Scientist: What is the starting design, and how does it sit on its target?

Colleague: It is an 83-residue minibinder against methylated-DNA--protein-cysteine methyltransferase from Mycolicibacterium paratuberculosis. All the structures and changes in binding here come from computation, not measurement.

Scientist: The target sequence is MIEYRTVDSPIGLLTLAGRDPVLTNLRMVDQTYEPSRTGWTENPRAFAGAVEQLGAYFAGELTEFDIELDLRGSEFQRRVWRALQTIPYGETRSYGEIAEQIGAPGAARAVGLANGHNPIAIVVPCHRVIGASGKLTGYGGGLDRKQTLLALERRHSPASLTLFD

The starting binder is SEEDENSPKSKEAIKYLDKLIEEYKEDAKEDDDPENKEDMYQIIEMLKKAKGMPRKPKIAFIRKNEDYLLDEEIETLMRLLGL

Computed backbone of the complex, before any changes:
Amino acid sequence: MIEYRTVDSPIGLLTLAGRDPVLTNLRMVDQTYEPSRTGWTENPRAFAGAVEQLGAYFAGELTEFDIELDLRGSEFQRRVWRALQTIPYGETRSYGEIAEQIGAPGAARAVGLANGHNPIAIVVPCHRVIGASGKLTGYGGGLDRKQTLLALERRHSPASLTLFD
Amino acid sequence: SEEDENSPKSKEAIKYLDKLIEEYKEDAKEDDDPENKEDMYQIIEMLKKAKGMPRKPKIAFIRKNEDYLLDEEIETLMRLLGL
Repeated sequence: MIEYRTVDSPIGLLTLAGRDPVLTNLRMVDQTYEPSRTGWTENPRAFAGAVEQLGAYFAGELTEFDIELDLRGSEFQRRVWRALQTIPYGETRSYGEIAEQIGAPGAARAVGLANGHNPIAIVVPCHRVIGASGKLTGYGGGLDRKQTLLALERRHSPASLTLFD
Repeated sequence: SEEDENSPKSKEAIKYLDKLIEEYKEDAKEDDDPENKEDMYQIIEMLKKAKGMPRKPKIAFIRKNEDYLLDEEIETLMRLLGL
């Protein structure tokens, strides 16, 4: 049985879903590739450990999540998502760098697609992947959240540097 | 693009959209992951649709769908479309 709950955050309402305590989803409002929620049952007490960690993360007090995840996707998608988890707090990587890391040089577009399919936002840090120029400029709502998460991490990480300035 | 269709920037934007479409086609052909291929086909259709729009609706449509493209692709499109 898949349980879900919502929590408020600085980037809007978040939805956590899975089989408590194992997360299968952490989603933002208006995120692309929305899954079917058929059969999900609301439980406002589920995922208490994850909720506590998210609170600490947004307070700038947590740099690594310790949450059990069930990453459901294609083999390529899971390779990308596991590579995202190797990006340290406050750092970024390019799509091309991730492609090289997973043994698929030249697959930056495919990495970008898998990054967009990330089922567990924030904890699997898709926001830490940026374009090769290092500029994070955009004209849409999704970029605002990415900028907020990166700014939070840069502010609270003494080792965090973007070398793209 | 209505008033700007013949400007050098508008023509460059169309050329860049054509380039992206062809690159996504080539990537889709070579990709072994069925979900990646399907996503790339959807992006190709989105880019074709944007290409046929007047300038202002084209900008709005691309911005609405920016999360499907790479940051560099969006930056280039917005710059060529006059932003």

Colleague: The binder's Glu23, Asp27 and Glu73 form salt bridges with the target's Arg109, while its Tyr24 and Leu70 lie against that same arginine. Binder helix 2 covers the target's Ala110, Leu113 and His117, and the start of helix 4 meets the target loop at Gly131 and Ala132.

Scientist: The first trial changes the binder's Leu20 to Ile, in helix 1. How does it fare?

Colleague: It ranks worse. Leu20 only grazes the target's Arg109, yet with isoleucine the binder has no reliable placement. A branch so near the backbone may suit the helix less well, though the contacts don't settle it.

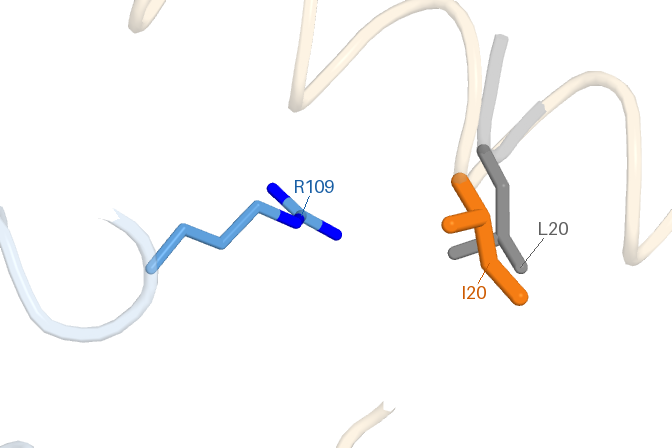
Leu20 to Ile, overlaid on the earlier pose near Arg109, with the old side chain gray, the new one orange and target residues blue. Each close-up shows one of several predicted models, with close polar atoms joined by dashes; the text follows the consensus of the predictions, so the two can differ.

Scientist: What about Leu70 to Ala, in the loop before helix 4, with Glu75 to Asp in that helix?

Colleague: The pair is predicted to be damaging. Leu70 rests against the target's Tyr95, Ala108 and Arg109, whereas Glu75 only brushes Ser133 and Lys135. The variant's pose is uncertain. Losing leucine's nonpolar bulk is a plausible cause, but the two mutations can't be separated.

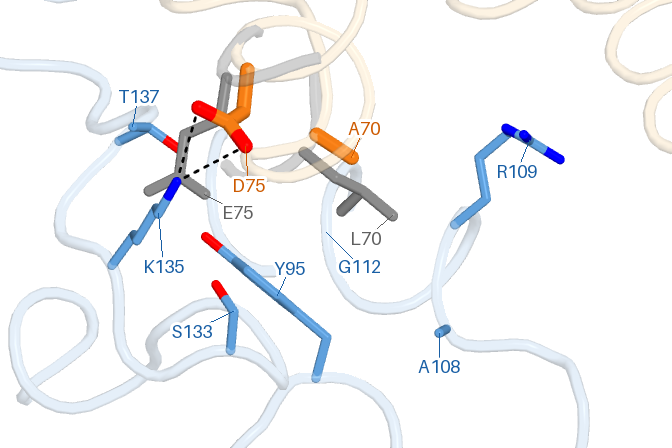
Leu70 to Ala and Glu75 to Asp, with the target's Tyr95, Ala108, Arg109, Ser133 and Lys135.

Scientist: And Asp27 to Tyr, in helix 1?

Colleague: That is computed to be unfavorable. Asp27 pairs with the target's Arg109, and tyrosine replaces its charge with a large neutral ring. No dependable pose emerges, which suggests the salt bridge matters.

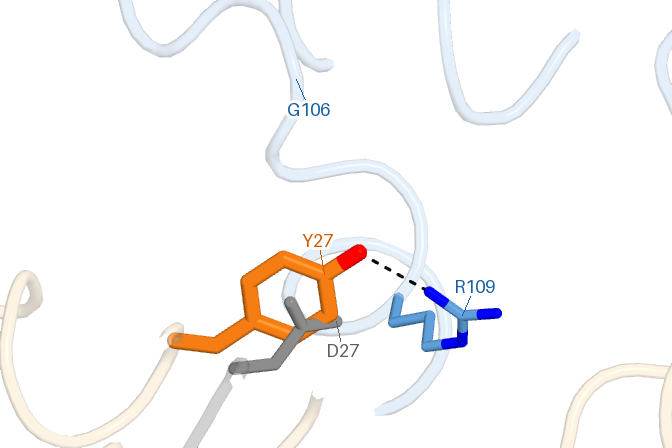
Asp27 to Tyr beside the target's Gly106 and Arg109.

Scientist: What does Leu83 to Met do at the binder's C-terminus?

Colleague: It is predicted to be tolerated, with little change. Neither side chain holds a lasting contact with the target, so the starting design remains the running best.

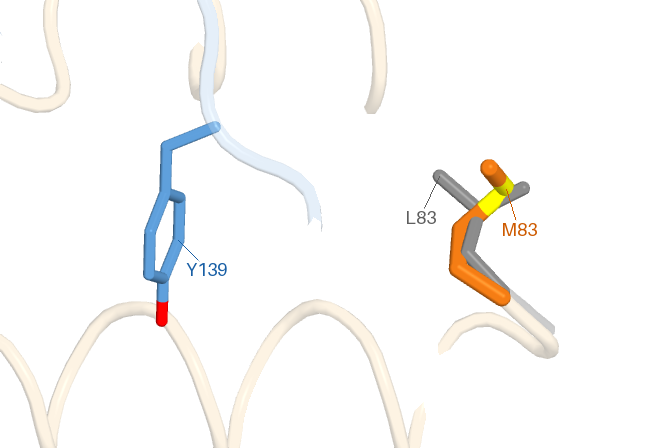
Leu83 to Met near the target's Tyr139.

Scientist: How about Glu75 to Ile, in helix 4?

Colleague: This is predicted to stabilize the complex, and it becomes the running best. Where glutamate skims the target's Ser133 and Lys135, isoleucine nestles against Leu136 and Leu143, a greasy patch that presumably prefers a hydrocarbon partner. The binder's Glu66 also reaches Gly142 and Leu143, and its Asp67 reaches Thr32, although its hydrogen bonds to Ser74 and Gln77 disappear.

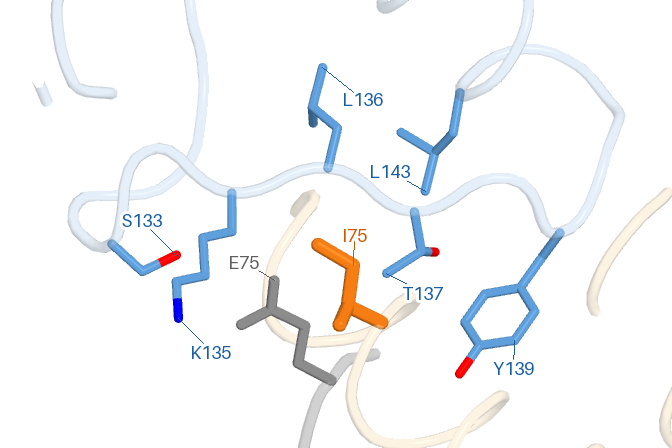
Glu75 to Ile among the target's Ser133, Lys135, Leu136 and Leu143.

Scientist: From there, what happens with Asp67 to Thr in helix 3, plus Ile75 to Val?

Colleague: They rank about level with the running best and aren't carried forward. Thr67 hydrogen-bonds to the target's Thr32, which aspartate simply leans on. Val75 gives up the two leucines but makes a backbone hydrogen bond to Tyr139. Gains and losses may cancel.

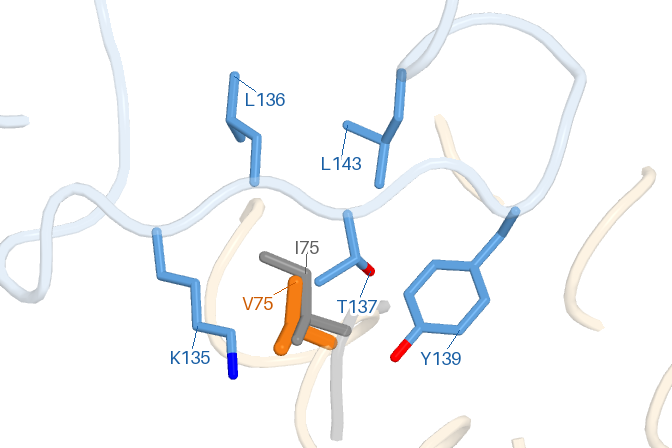
Ile75 to Val with the target's Leu136, Tyr139 and Leu143.

Scientist: And Ile74 to Phe, also in helix 4?

Colleague: It is computed to be neutral, so Ile74 stays. Both side chains touch the target's Leu143, suggesting room for a larger nonpolar group. The binder's Asn36 picks up Phe76 and its Glu72 bonds to Ser133, without a net predicted benefit.

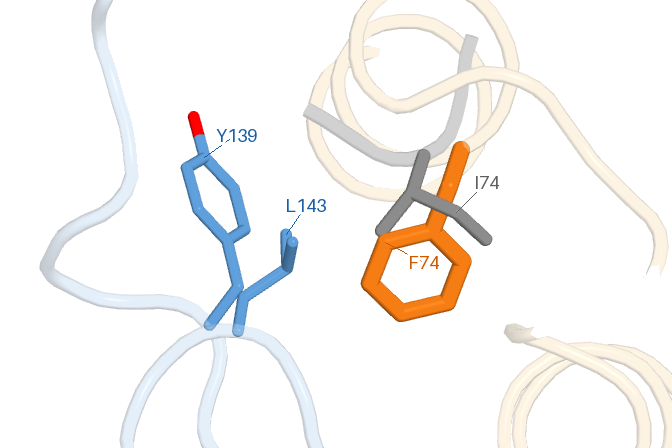
Ile74 to Phe beside the target's Tyr139 and Leu143.

Scientist: What comes of Tyr24 to Phe in helix 1, with Glu72 to Arg in helix 4?

Colleague: Together they rank far worse. In the running best, Tyr24 lies against the target's Arg109, and Glu72 lightly touches Tyr95, Gly131 and Ala132. The variant can't be placed with confidence. A positive charge may be unwelcome on this lysine- and arginine-bearing face, but the lost hydroxyl could also contribute.

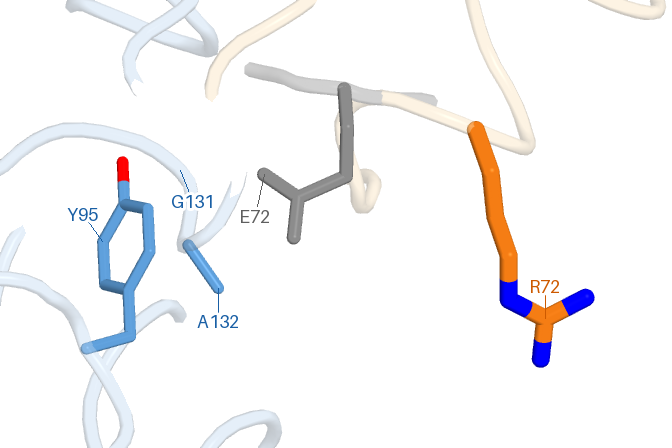
Glu72 to Arg near the target's Tyr95, Gly131 and Ala132.

Scientist: How do Leu70 to Lys and Asp71 to Leu fare, where the loop enters helix 4?

Colleague: They are predicted to destabilize the complex severely. Leu70 sits against the target's Tyr95 and Arg109, while Asp71 now hydrogen-bonds to Tyr95, touches Leu136 and forms a salt bridge with Lys146. No convincing pose survives. Lysine would bring like charge near Arg109, and leucine can't replace the carboxylate's bonds, so either could be responsible.

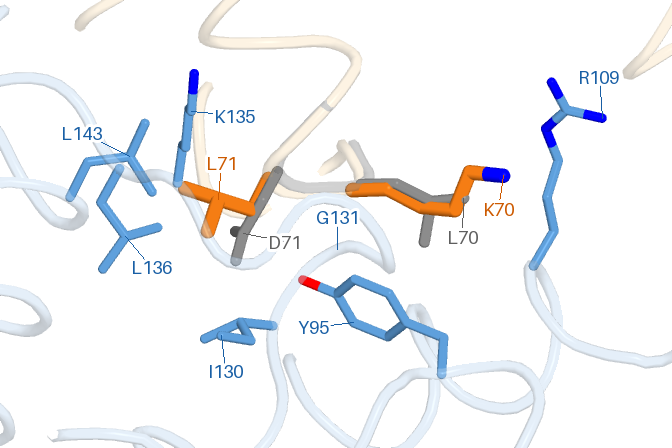
Leu70 to Lys and Asp71 to Leu, overlaid on the earlier pose, with the target's Tyr95, Arg109 and Leu136.

Scientist: What about Glu23 to Asp, in helix 1, together with Glu72 to Ala?

Colleague: That trial is computed to be unfavorable. Asp23 keeps the salt bridge to the target's Arg109, but Ala72 loses even glutamate's light contacts. The binder's Asp71 also stops hydrogen-bonding to Tyr95, and its Glu66 no longer rests on Gly142. The trouble may lie around position 72, though neither mutation is isolated.

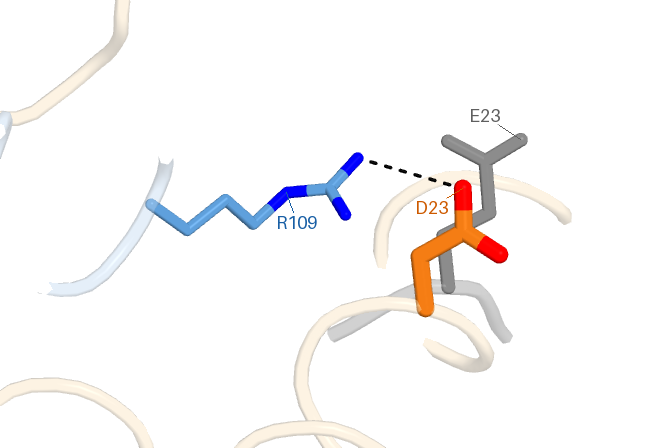
Glu23 to Asp beside the target's Arg109.

Scientist: And Asp71 to Glu on its own?

Colleague: It is predicted to be highly damaging. The charge is unchanged, yet the aspartate's network with the target's Tyr95, Leu136 and Lys146 gives way to an unresolved pose. One extra methylene apparently puts the carboxylate out of position, so reach seems to matter as well as charge.

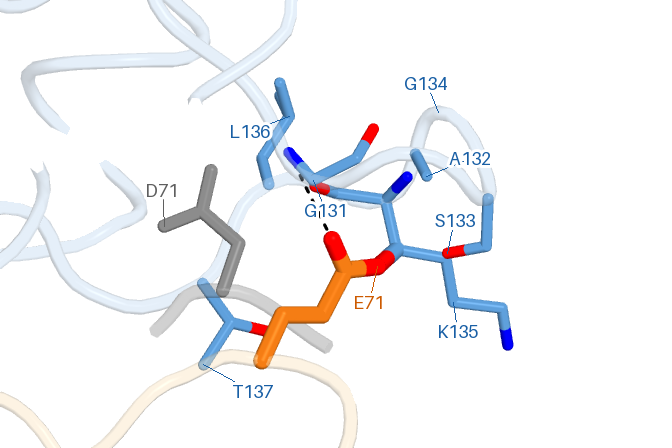
Asp71 to Glu beside the target loop from Gly131 to Thr137.

Scientist: What happens with Glu66 to Gln, in helix 3, and Glu72 to Asp?

Colleague: The pair ranks far better and becomes the running best. Glu66 bonds to the target's backbone at Gly142 and Leu143, whereas Gln66, whose amide can donate hydrogen bonds as well as accept them, engages Tyr139 and Gly140. Asp72 turns a glancing contact into a close fit against Gly131 and Ser133, bonding to the backbone of Ala132 and Ser133 and to the serine side chain.

The binder also regains its bonds to Ser74 and Gln77, while Asp67 leaves Thr32 and Asp71 loses its backbone bond to Tyr95. Both new side chains seem well matched to the target's loops, but neither can take sole credit.

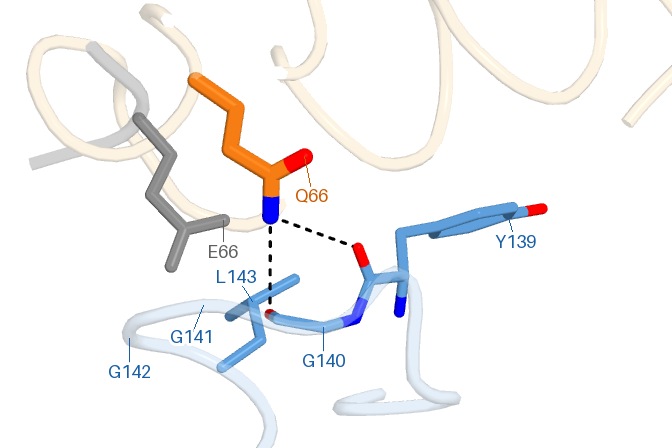
Glu66 to Gln along the target's Tyr139, Gly140, Gly141, Gly142 and Leu143.

Scientist: How about Leu70 to Tyr with Leu83 to Ala?

Colleague: These are computed to be strongly unfavorable. Leu70 still fits against the target's Tyr95 and Arg109, and Leu83 now makes a backbone hydrogen bond to Tyr139. The variant lacks a trustworthy pose. Alanine could in principle keep a backbone bond, so I suspect tyrosine fits poorly at 70, but that remains an inference.

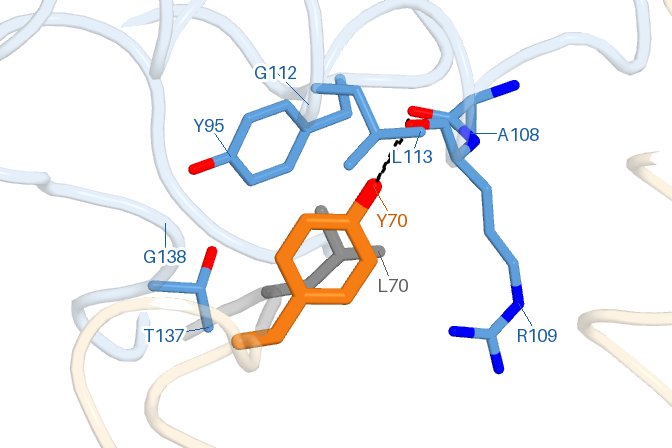
Leu70 to Tyr among the target's Tyr95, Ala108, Arg109 and Leu113.

Scientist: And Asn36 to Val in helix 2, with Glu73 to Tyr in helix 4?

Colleague: They are predicted to be tolerated, with no real gain, and aren't kept. Val36, like asparagine, only skirts the target's Ala110 and Leu113. Tyr73 trades the salt bridge with Arg109 for a hydrogen bond and close packing, which may compensate. The binder's Ile43 also gains Leu113, while its Glu35 lets go of Gln77 and its Asp71 eases off Tyr95.

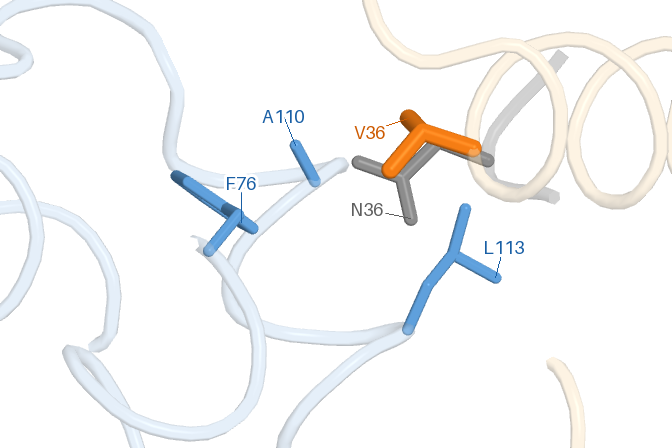
Asn36 to Val near the target's Phe76, Ala110 and Leu113.

Scientist: What does Ile74 to Thr do?

Colleague: It ranks worse. The smaller, polar threonine loses touch with the target's Leu143, although the binder's Asp71 gains Leu136. Since phenylalanine keeps that contact and is tolerated, this position seems to need nonpolar bulk.

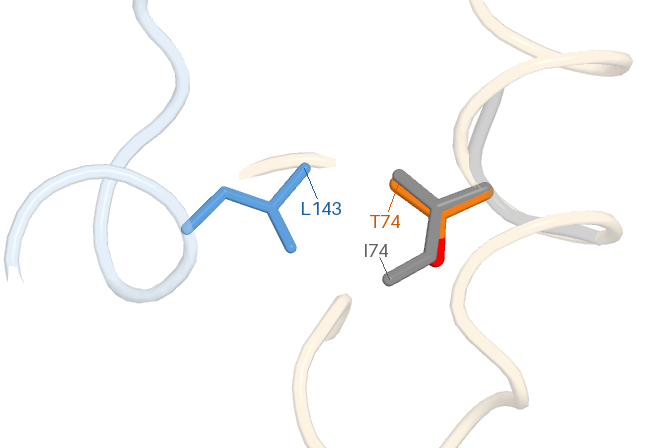
Ile74 to Thr beside the target's Leu143.

Scientist: How do Glu35 to Gln and Met40 to Phe fare, both in helix 2?

Colleague: They are predicted to be advantageous and join the running best. Gln35 loses glutamate's hydrogen bond to the target's Gln77 and only brushes that residue and His117. Phe40 keeps methionine's contacts with Ala110 and Leu113 and adds Arg109. The binder's Asp71 also gains Ile130, and its Ile75 meets Leu143. An aromatic ring should suit a nonpolar surface beside an arginine, though its share of the gain isn't isolated.

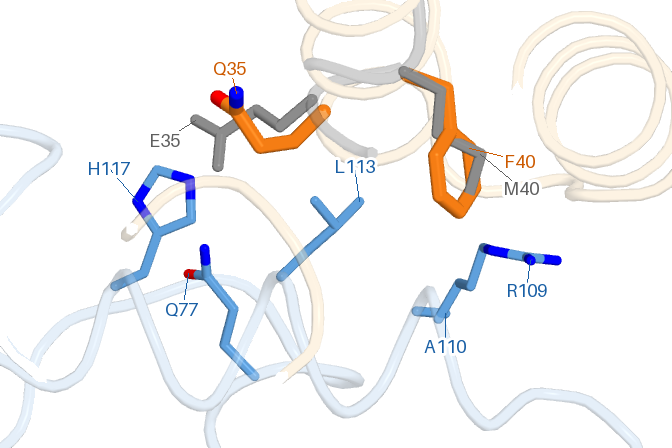
Glu35 to Gln and Met40 to Phe with the target's Gln77, Arg109, Ala110, Leu113 and His117.

Scientist: And Asp32 to Lys, in the loop before helix 2, with Asp67 to Ala?

Colleague: This combination is predicted to destabilize the complex. Binder position 32 stays clear of the target either way. Asp67 by now bonds to the target's Gly142 backbone and pairs with Arg145, while alanine merely touches Thr32. The binder's Arg63 and Gln66 also lose their bonds to Tyr139, and its Asp71 loses Ile130. Removing the carboxylate may loosen helix 3, though the added lysine could matter too.

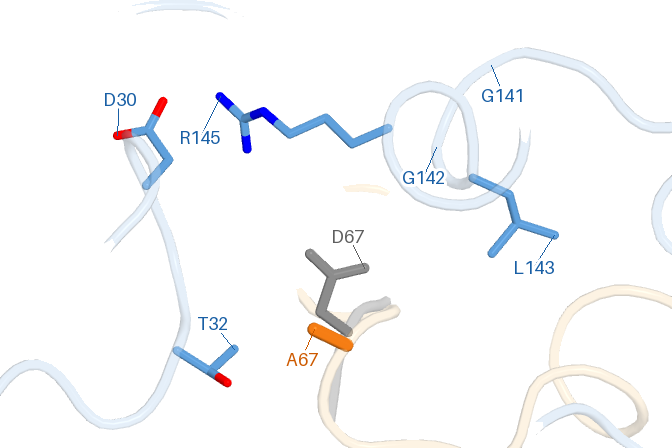
Asp67 to Ala with the target's Thr32, Gly142 and Arg145.

Scientist: Which design is best overall?

Colleague: The one carrying Glu35 to Gln, Met40 to Phe, Glu66 to Gln, Glu72 to Asp and Glu75 to Ile. It ranks far better than the start, and its predicted interface is confident.

Its sequence is SEEDENSPKSKEAIKYLDKLIEEYKEDAKEDDDPQNKEDFYQIIEMLKKAKGMPRKPKIAFIRKNQDYLLDDEIITLMRLLGL

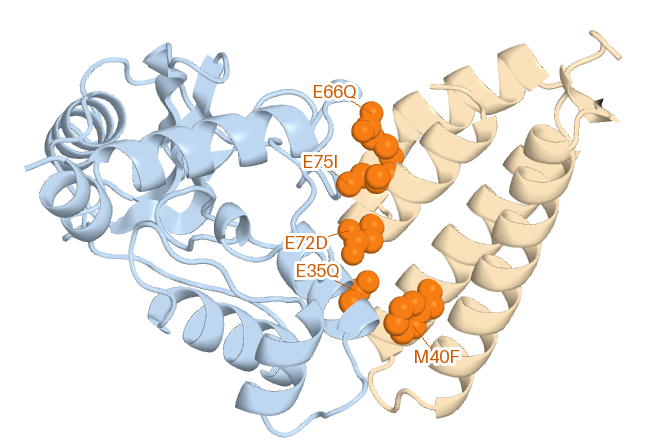
The final complex, with the target pale blue, the binder pale orange and the side chains that differ from the start as orange spheres.

Scientist: So what does this target want from a binder?

Colleague: The predictions favor surrounding the target's Arg109 with acids at binder positions 23, 27 and 73, alongside Tyr24, Phe40 and Leu70, although tyrosine at 73 appears tolerated. They favor short carboxylates at 71, for Tyr95 and Lys146, and at 72, for the loop from Gly131 to Ser133. In helix 3, Gln66 bonds to the target's Tyr139 backbone and Asp67 pairs with Arg145. Positions 74 and 75 are best kept hydrophobic, near Leu143.

They argue against lengthening Asp71, making position 74 small and polar, putting tyrosine at 27 or swapping Leu20 for isoleucine. With less certainty, because those mutations come in pairs, they also discourage replacing Leu70, putting arginine or alanine at 72, and trimming Asp67 to alanine.